# Design review: an antibody Fv against a LytTR family transcriptional regulator from *Neolewinella*

Target, LytTR family transcriptional regulator (possibly one domain of it): MAFQSGQLTITSDPRSPDPRRDRIYVHYKKRMTRIMTSEIRYVEANRAYCHLVTTDGREFTLSLSLGALERQLPQGNIIRIHRSYLANVLHIDGIGDKALRTGKKTLPLSRNCREELFRRIRVIGKG

Starting antibody, heavy and light variable domains, each numbered sequentially along its own chain: VH: DVQLQESGPSLVKPSQTLSLTCSVTGDSIRDNYWSWIRKFPGNRLEYMGYVSHNGNTDYNPSLKSRISITRDTSKNQYYLDLNSVTTEDTATYYCANLDREYWGQGTLVTVSA VL: DIVLTQSPATLSVTPGNSVSLSCRASQSIDEFLHWYQQKSHESPRLLIKYASTLESGIPSRFRGRGRGTRFRLSINSVETEDFGMYFCQQSLDSLPTFGGGTKLEIK

A model of the two together, with the target as the first chain:
Amino acid sequence: MAFQSGQLTITSDPRSPDPRRDRIYVHYKKRMTRIMTSEIRYVEANRAYCHLVTTDGREFTLSLSLGALERQLPQGNIIRIHRSYLANVLHIDGIGDKALRTGKKTLPLSRNCREELFRRIRVIGKG
Amino acid sequence: DVQLQESGPSLVKPSQTLSLTCSVTGDSIRDNYWSWIRKFPGNRLEYMGYVSHNGNTDYNPSLKSRISITRDTSKNQYYLDLNSVTTEDTATYYCANLDREYWGQGTLVTVSA
Amino acid sequence: DIVLTQSPATLSVTPGNSVSLSCRASQSIDEFLHWYQQKSHESPRLLIKYASTLESGIPSRFRGRGRGTRFRLSINSVETEDFGMYFCQQSLDSLPTFGGGTKLEIK
């Protein structure tokens, strides 16, 4: 029994776990598998499937489109950066004109996705 | 199985608007990016633009003042409007989804007085 | 804008021989280069994605190589079904661009 109704808690601590925001459950190899959103590095479109890559290098092939996955992800740090990619802002290590780097991977960054990306990060000015 | 089918006029007069429809079956257009691409006589391909899963568009700068791509998710169709055509717009027009590798059969549109 | 320059424009070959086609990008596109084949009266068909990954169902005689600005498509032992147009396409930019194409024809 996992019913949680009537919770009247206004959390003021942003570090408090929220299982509807900090994790997802995907159907993978005949099982429902938990993936923490903080572990997601990027997702790549691959025909009818998505290829999800975690920060520790695990890879998941998910039987849904990138757009369908995007709509189902909790609001947070995983955003569309290109027609073929979602990226986790927490794991972006560098941002160039048309590409970004996440770990050892280079991903394309479309110009219509740059504004949303830059809204989510703090850039230090030259003074 | 997914099919993309272009429909619209095969002949358009200069200065008119070329309007094409892409009908998609076997998948929903509310997911992914949906493109228009054309092939000129002489076999050059030109990417024209897309409409995304959330309705955003982006267009080839050479066409930006005269192109519009829209969609109707209830009909599972998306559309091309190209204004003020000239004979240089004569081409085979394809609807496509490049991420899923879907292409329509293409429809030849001739712009001629 | 990212310009893709393909060479040669036309390549004549006797079936059984091997060929190599070039695509050069005006700026680095890393591995975001794809190869398409288009035969007469057909829609383009994806052969190679991400510079070197063979698409499912494509014969292994096709091979892609390259990264950055210089890319090649090789066809070992060309078969008669291979004649047609070949295009490279970049996906780094939000708006893809295509190369001008290489026509592969029988010698």
């Amino acid at each position: 029994m996992a019913f949680q109704s009537g919770q009247l808690t206004i959390t003021s601590d942003p570090r408090s776990p929220d299982p509807r925001r900090d994790r997802i459950y995907v159907h993978y190899k005949k099982r429902m598998t938990r993936i923490m959103t903080s572990e997601i590095r990027y997702v790549e479109a691959n025909r009818a499937y998505c290829h999800l890559v975690t920060t520790d290098g695990r890879e998941f092939t998910l039987s849904l489109s990138l757009g369908a996955l995007e709509r189902q992800l909790p609001q947070g740090n995983i955003i569309r950066i290109h027609r073929s990619y979602l990226a986790n802002v927490l794991h972006i290590d560098g941002i160039g004109d048309k590409a970004l780097r996440t770990g050892k991977k280079t991903l394309p960054l479309s110009r219509n996705c740059r504004e949303e990306l830059f809204r989510r990060i703090r850039v230090i000015g030259k003074g | 199985d997914v099919q993309l089918q272009e429909s619209g006029p095969s002949l358009v007069k200069p200065s008119q608007t070329l309007s094409l429809t892409c009908s998609v079956t076997g998948d929903s257009i509310r997911d992914n990016y949906w493109s228009w691409i054309r092939k000129f006589p002489g076999n050059r391909l030109e990417y024209m633009g897309y409409v995304s899963h959330n309705g955003n568009t982006d267009y080839n700068p050479s066409l930006k003042s005269r192109i519009s791509i829209t969609r109707d998710t209830s009909k599972n169709q998306y559309y091309l409007d190209l204004n003020s055509v000239t004979t240089e717009d004569t081409a085979t027009y394809y609807c496509a989804n490049l991420d899923r590798e879907y292409w329509g059969q293409g429809t030849l549109v001739t712009v001629s007085a | 804008d990212i310009v893709l320059t393909q060479s040669p424009a036309t390549l004549s070959v006797t079936p059984g021989n091997s060929v190599s086609l070039s695509c050069r990008a005006s700026q680095s596109i890393d591995e975001f280069l794809h190869w398409y084949q288009q035969k007469s009266h057909e829609s383009p068909r994806l052969l190679i994605k991400y510079a070197s990954t063979l698409e499912s169902g494509i014969p292994s005689r096709f091979r892609g190589r390259g990264r950055g600005t210089r890319f090649r498509l090789s066809i070992n032992s060309v078969e008669t079904e291979d004649f047609g147009m070949y295009f490279c396409q970049q996906s780094l930019d939000s708006l893809p661009t295509f190369g001008g194409g290489t026509k592969l024809e029988i010698k």

Every structure and every effect described here was computed; no binding measurement stands behind any of it.

## 1. Heavy Y50D + R100E, light L92V

For the antibody in complex with the target, this triple substitution was predicted to be a strongly affinity-reducing change. Heavy Y50, in CDR-H2, had hydrogen-bonded to target N112. Heavy R100, in CDR-H3, had lain against target R47 and hydrogen-bonded to its backbone. Light L92, in CDR-L3, had rested on target K98 and P108. With all three replaced, no reliable arrangement of the new side chains could be modelled, so the contacts cannot say which substitution did the harm. The starting antibody remained the working design.

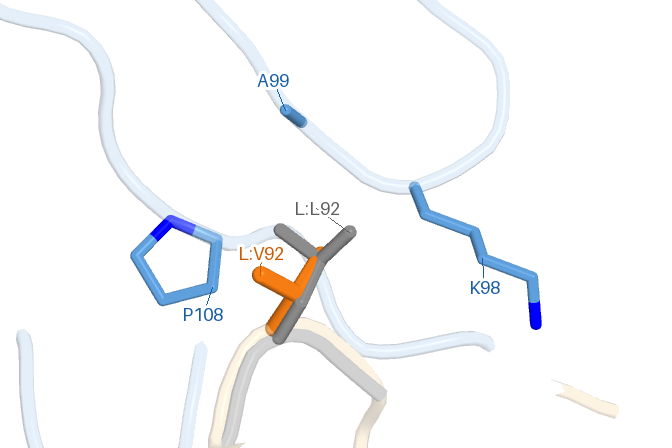
Light L92V, modelled on the earlier design's pose, near target K98, A99 and P108; the old side chain is gray, the new one orange and the target blue. Only one of the repeated predictions is pictured each time, with dashes for its possible hydrogen bonds; the text follows the consensus of the predictions, so the two can differ.

## 2. Heavy N32E

Checked in silico, N32E looked like a large upgrade in predicted binding. Heavy N32, in CDR-H1, had only grazed target S65, a loop residue; E32 made fuller contact with it. Elsewhere, the hydrogen bond from the heavy R100 side chain to the backbone of target R47 disappeared. One closer contact seems too little to explain so large a gain. A plausible inference is that the added negative charge suits a target surface rich in arginine and lysine. E32 was carried forward.

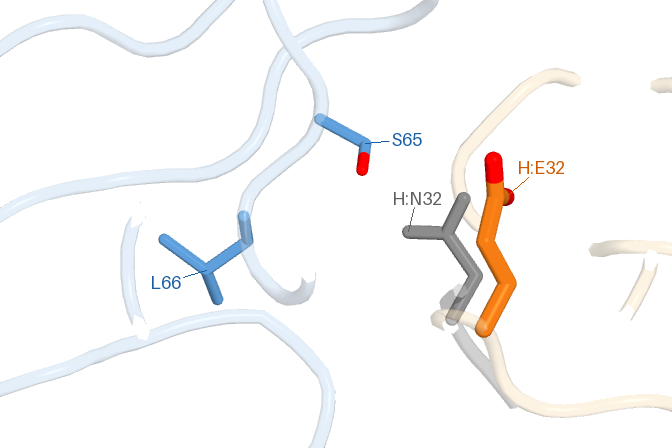
Heavy N32E beside target S65 and L66.

## 3. Heavy H53N + D99I, light S91M

This set was predicted to raise affinity plainly over the working design. In CDR-H2, heavy N53 kept the hydrogen bond to target E70 but gave up the histidine's broader contact with E70 and R80. In CDR-H3, heavy D99 had formed a salt bridge with target R83, a hydrogen bond to S84 and a backbone-to-backbone bond with R47; I99 kept only contact with R83. In CDR-L3, light M91 preserved the backbone hydrogen bond to target H82, and light I2 newly touched K98. On paper more was lost than gained, so the contacts do not account for the improvement, nor do they show which substitution supplied it. All three were carried forward.

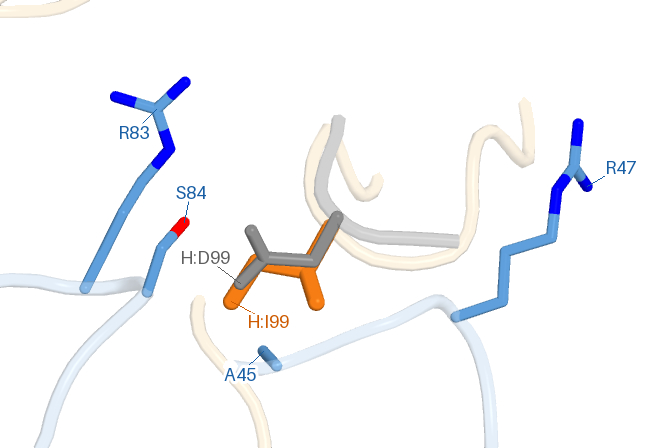
Heavy D99I near target A45, R47, R83 and S84.

## 4. Heavy D31E

What D31E was predicted to do to this antibody was lower its affinity. Heavy D31, in CDR-H1, sat against target G67 and A68 and formed a salt bridge with R71, all on a helix. E31 kept every one of those contacts. The charge is unchanged and only the length differs, so the likeliest inference is that the longer side chain fits this spot less comfortably. D31 stayed in the working design.

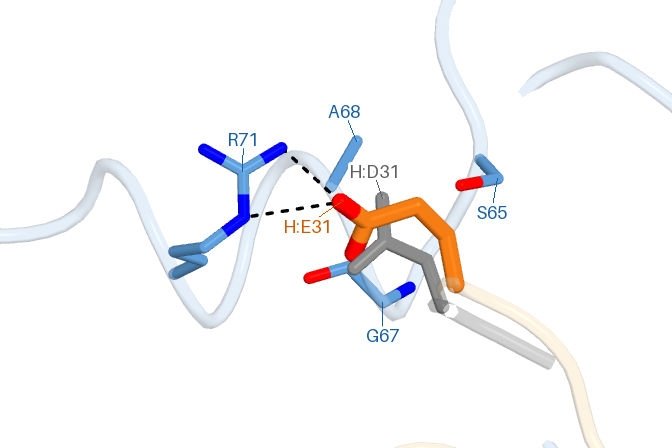
Heavy D31E near target S65, G67, A68 and R71.

## 5. Heavy D31Q, light D93N + L95Y

Predicted binding went down, and by a wide margin. Heavy Q31 still touched target A68 and R71 but no longer formed the salt bridge with R71. In CDR-L3, light D93 had paired with target K98; N93 touched the lysine without a charge to offer it. Light Y95, like the leucine before it, made only marginal contact with target R111. Losing two acid-to-base pairs at once is a reasonable explanation, though the trial cannot divide the blame. None of the three was kept.

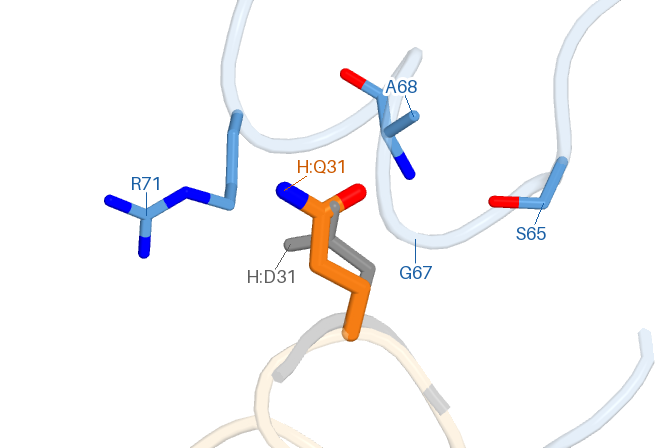
Heavy D31Q near target S65, G67, A68 and R71.

## 6. Heavy Y33P

For the antibody in complex with the target, Y33P was predicted to be a severely affinity-reducing change. Heavy Y33, in CDR-H1, had rested against target R83, a loop residue. P33 found no lasting contact, and heavy I99 lost its own contact with R83 as well. Because this was a single substitution, the predicted loss belongs to it. Proline lacks the broad aromatic ring that tyrosine can lay against an arginine, which probably matters here. Y33 was retained.

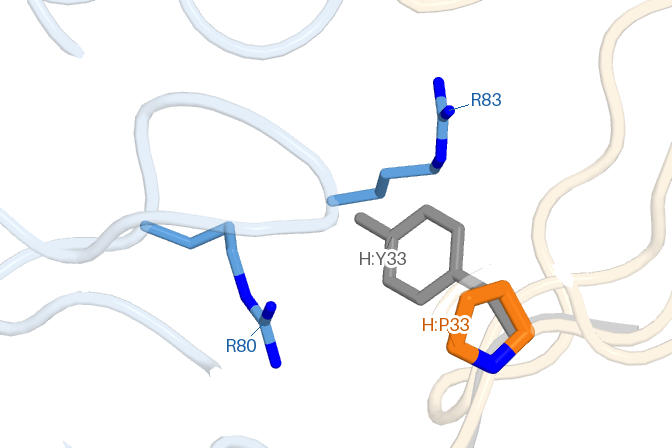
Heavy Y33P near target R80 and R83.

## 7. Light S94D + P96N

In silico, this CDR-L3 pair looked like a plain upgrade in predicted affinity. Light S94 had merely rested against target S110. D94 kept that contact and added a hydrogen bond to S110, while its backbone bonded to R83. Light P96 had touched R83; N96 hydrogen-bonded to it. Heavy S35 and Y47 also gained hydrogen bonds to R83, though light D93 lost some of its contact with K98. The likely inference is that polar side chains, one of them acidic, serve the charged R83 better than serine and proline did. The two came together, so their shares are unknown. Both were carried forward.

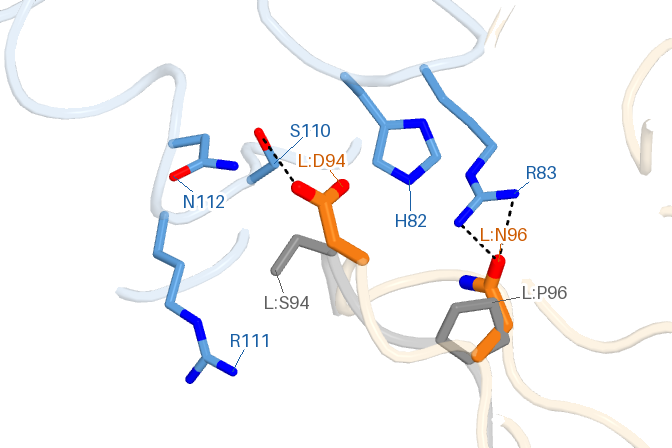
Light S94D and P96N near target H82, R83, S110, R111 and N112.

## 8. Heavy D31E, light Y50W + L95T

Against the updated working design, this set was predicted to lower affinity. Heavy E31 kept its salt bridge with target R71 but no longer touched A68. In CDR-L2, light Y50 had made only light contact with its surroundings; W50 gained a hydrogen bond to target E44 and sat closer to S84 and Y85. Light T95 remained marginal near R111. Light E55 and D93 gained contact with R47 and K98, but light D94 lost its hydrogen bonds to R83 and S110. D31E had also been unfavorable alone, so it may account for some of the drop. The working design was unchanged.

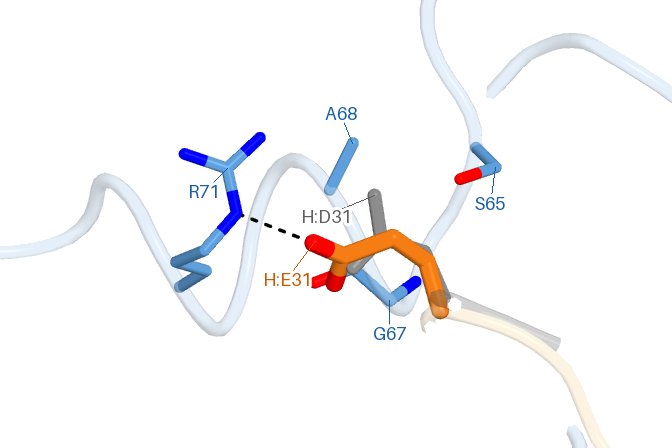
Heavy D31E, in this set, near target S65, G67, A68 and R71.

## 9. Heavy R30I, light F32L + L92F

The modelled effect of this set was a large loss of affinity. Heavy R30, in CDR-H1, sat near target R71, which carries the same charge; I30 made no steady contact. In CDR-L1, light F32 had covered target Y85, T106, L107 and P108, and L32 lost all of them. Light F92 gave up the backbone bond to H82 and the contact with K98, keeping only a slight touch on P108. Hydrogen bonds from heavy S35 to R83 and light D94 to S110 went too. Loss of the aromatic ring at light 32 is a likely contributor, but not a proven one. Nothing was carried forward.

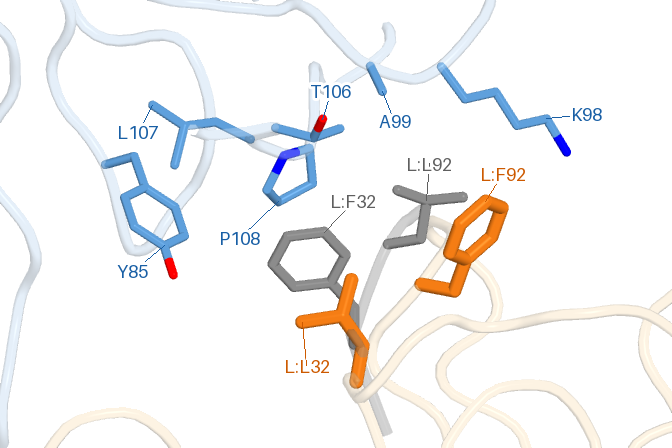
Light F32L and L92F near target Y85, K98, A99, T106, L107 and P108.

## 10. Heavy N53Y + D58W, light M91N

Predicted binding fell sharply. Heavy Y53 kept the hydrogen bond to target E70 and gained contact with E70 and R80. Heavy D58, also in CDR-H2, had held a salt bridge with target R111; W58 lost it and only brushed N112. Light N91 kept its backbone bond to H82. Heavy S35 lost its bond to R83, and light D94 lost both its bond to and its contact with S110. The missing negative charge opposite R111 is the most obvious candidate for the loss, with the other two substitutions not excluded. The working design stood.

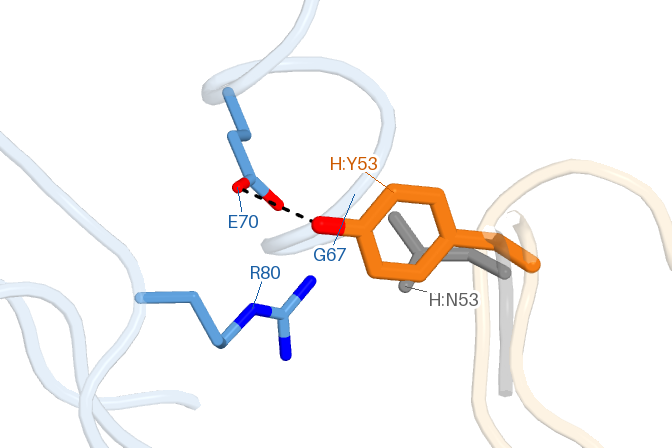
Heavy N53Y near target G67, E70 and R80.

## 11. Light M91A

Checked in silico, M91A looked like a wash, with predicted affinity about the same. Position 91 bonds to target H82 through its backbone, and alanine preserved that bond. Heavy I99 gained contact with A45, and light D94 gained a side-chain hydrogen bond to the backbone of R83. The natural inference is that the methionine side chain contributes little, since the bond there does not depend on it. M91 stayed in place.

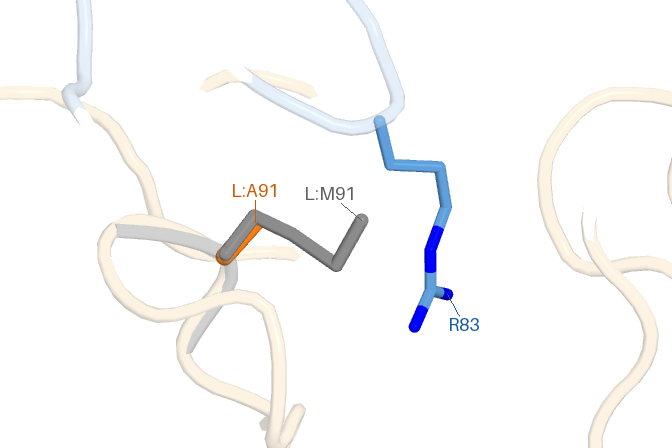
Light M91A near target R83.

## 12. Heavy Y59F, light E55L + L92F

This set was expected to leave affinity roughly unchanged. Heavy Y59, in CDR-H2, had only skimmed target R111, and F59 made no steady contact. Light E55, in CDR-L2, lost its salt bridge with R47 on becoming leucine. Light F92 kept the backbone bond to H82 and the contacts with K98 and P108, and added A99. Heavy R100 lost its backbone bond to R47, and light F32 its contact with L107. The larger aromatic surface at 92 may have offset the lost charge pair, but the set cannot confirm it. None was adopted.

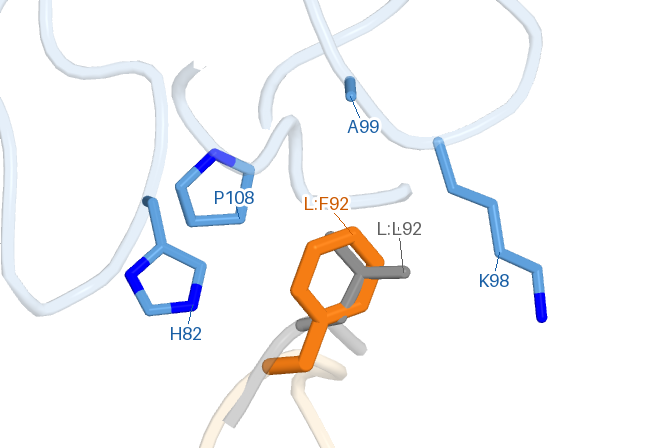
Light L92F near target H82, K98, A99 and P108.

## 13. Heavy D58N, light Y50F

For the antibody in complex with the target, this pair was predicted to be an affinity-reducing change. Heavy N58 touched target N112 but lost the salt bridge with R111. Light F50 stayed a marginal neighbor of E44 and Y85. Heavy L98 gained contact with R83, while heavy S35 lost its hydrogen bond to R83 and light D94 its bonds to R83 and S110. Asparagine is close to aspartate in size, so the missing charge is the likelier problem at 58, though Y50F may have contributed. The working design was kept.

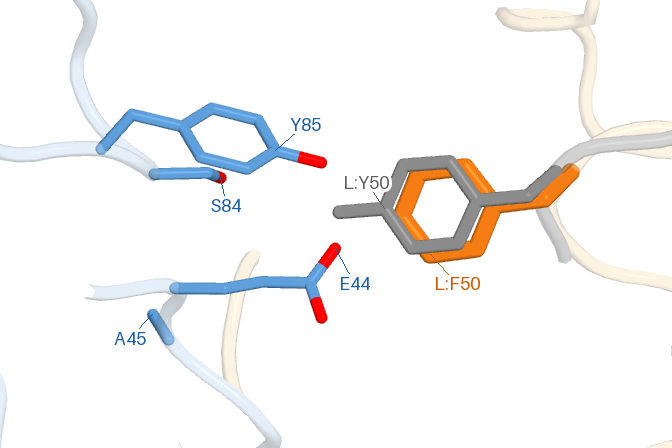
Light Y50F near target E44, A45, S84 and Y85.

## 14. Light F32Y + Y50F + D94V

Predicted binding went down. Light Y32 kept all of phenylalanine's contacts and added a hydrogen bond to the backbone of target T106. Light F50 again made only slight contact. Light V94 lost the bonds to R83 and S110, leaving a faint touch on R111. Hydrogen bonds to R83 from heavy S35, heavy Y47 and light N96 vanished as well. Valine cannot replace aspartate's polar, charged side chain, which probably explains part of the drop. No substitution was carried forward.

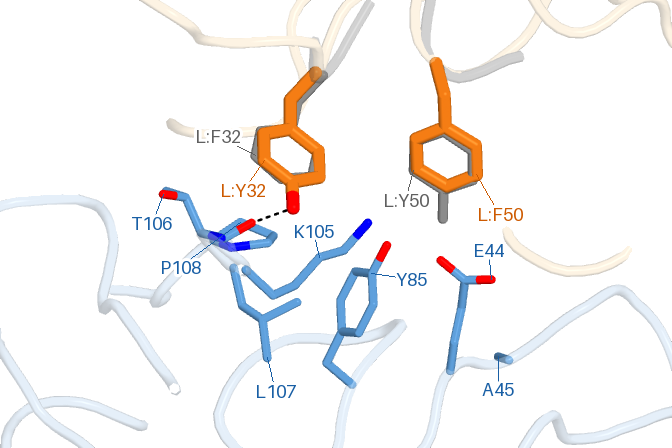
Light F32Y and Y50F near target E44, A45, Y85, K105, T106, L107 and P108.

## 15. Heavy D31E + T57L

The pair was predicted to lower affinity. Heavy E31 kept target G67, A68 and the salt bridge with R71, and even gained a backbone-to-backbone hydrogen bond with G67. Heavy T57, in CDR-H2, bonds to N112 through its backbone, and L57 did the same. Heavy L98 gained contact with R83, but light D94 lost its backbone bond there. The result agrees with glutamate's poorer showing alone at 31; any effect of T57L remains hidden. Both original residues stayed.

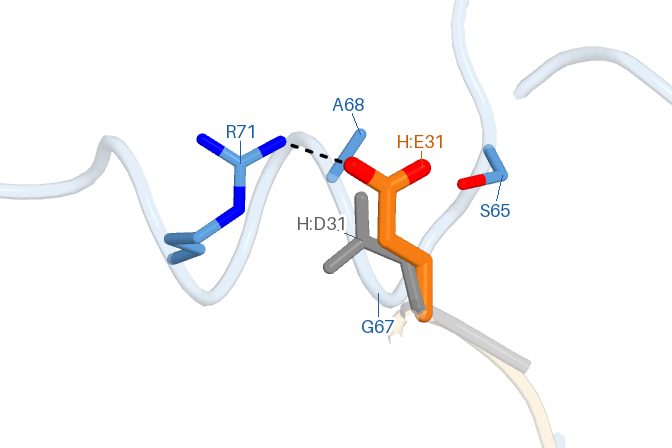
Heavy D31E, paired with T57L, near target S65, G67, A68 and R71.

## 16. Heavy N56K

Checked in silico, N56K looked neutral for predicted affinity. Heavy N56, in CDR-H2, had scarcely met target N112; K56 lay against it and hydrogen-bonded to its backbone. The new contacts brought no predicted gain, perhaps because holding a flexible lysine in place costs about as much as the bond returns. N56 was retained.

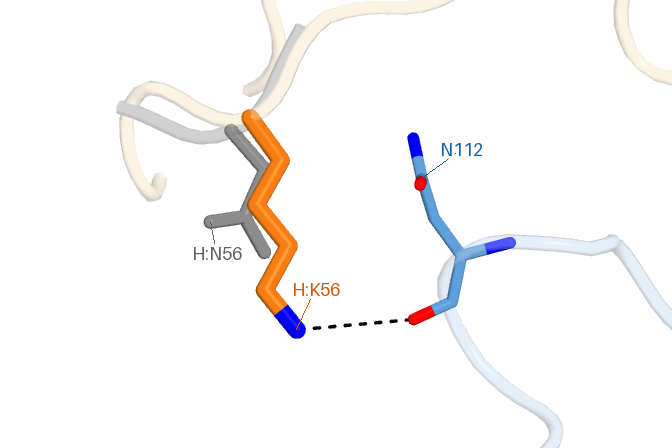
Heavy N56K beside target N112.

## The overall best design

The best design was the one reached with light S94D + P96N. It also carries heavy N32E, H53N and D99I and light S91M, and its predicted affinity is far better than that of the starting antibody.

Final antibody, heavy and light variable domains: VH: DVQLQESGPSLVKPSQTLSLTCSVTGDSIRDEYWSWIRKFPGNRLEYMGYVSNNGNTDYNPSLKSRISITRDTSKNQYYLDLNSVTTEDTATYYCANLIREYWGQGTLVTVSA VL: DIVLTQSPATLSVTPGNSVSLSCRASQSIDEFLHWYQQKSHESPRLLIKYASTLESGIPSRFRGRGRGTRFRLSINSVETEDFGMYFCQQMLDDLNTFGGGTKLEIK

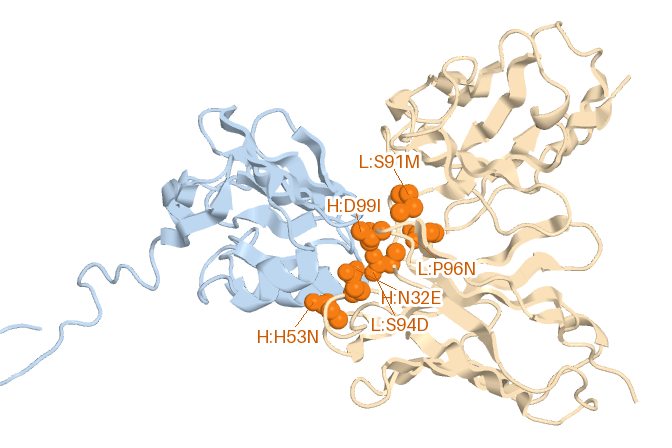
The whole final complex, with the target pale blue, the antibody pale orange and the side chains that differ from the start shown as orange spheres.

## What this target wants from a binder

The predictions favor acidic side chains facing the target's basic residues. At heavy 31 they favor aspartate specifically, opposite R71: glutamate scored lower alone and in both combinations, and glutamine appeared in a much poorer set. Heavy 32 favors glutamate over asparagine, the clearest single gain. Heavy 58 appears to need its negative charge opposite R111, since both sets that removed it fared worse. Light 93 and 94 also seem to favor aspartate, near K98 and near R83 and S110, although neither was tested alone.

R83 is the hub, met by both chains. Tyrosine at heavy 33 is strongly favored over proline there, and asparagine at light 96 arrived with a gain. Light 32 probably needs an aromatic ring over Y85, T106, L107 and P108; phenylalanine is the safe choice, as tyrosine was tried only in a poorer set.

Some positions look forgiving. Light 91 works through its backbone and accepted alanine, and heavy 56 accepted lysine without benefit. Light L92F and the loss of light E55 were tolerated in one set, but L92F also appeared in a much poorer one.

The predictions advise against neutralizing the acids at heavy 31 or 58, lengthening heavy D31, or trusting an added contact as proof of a gain.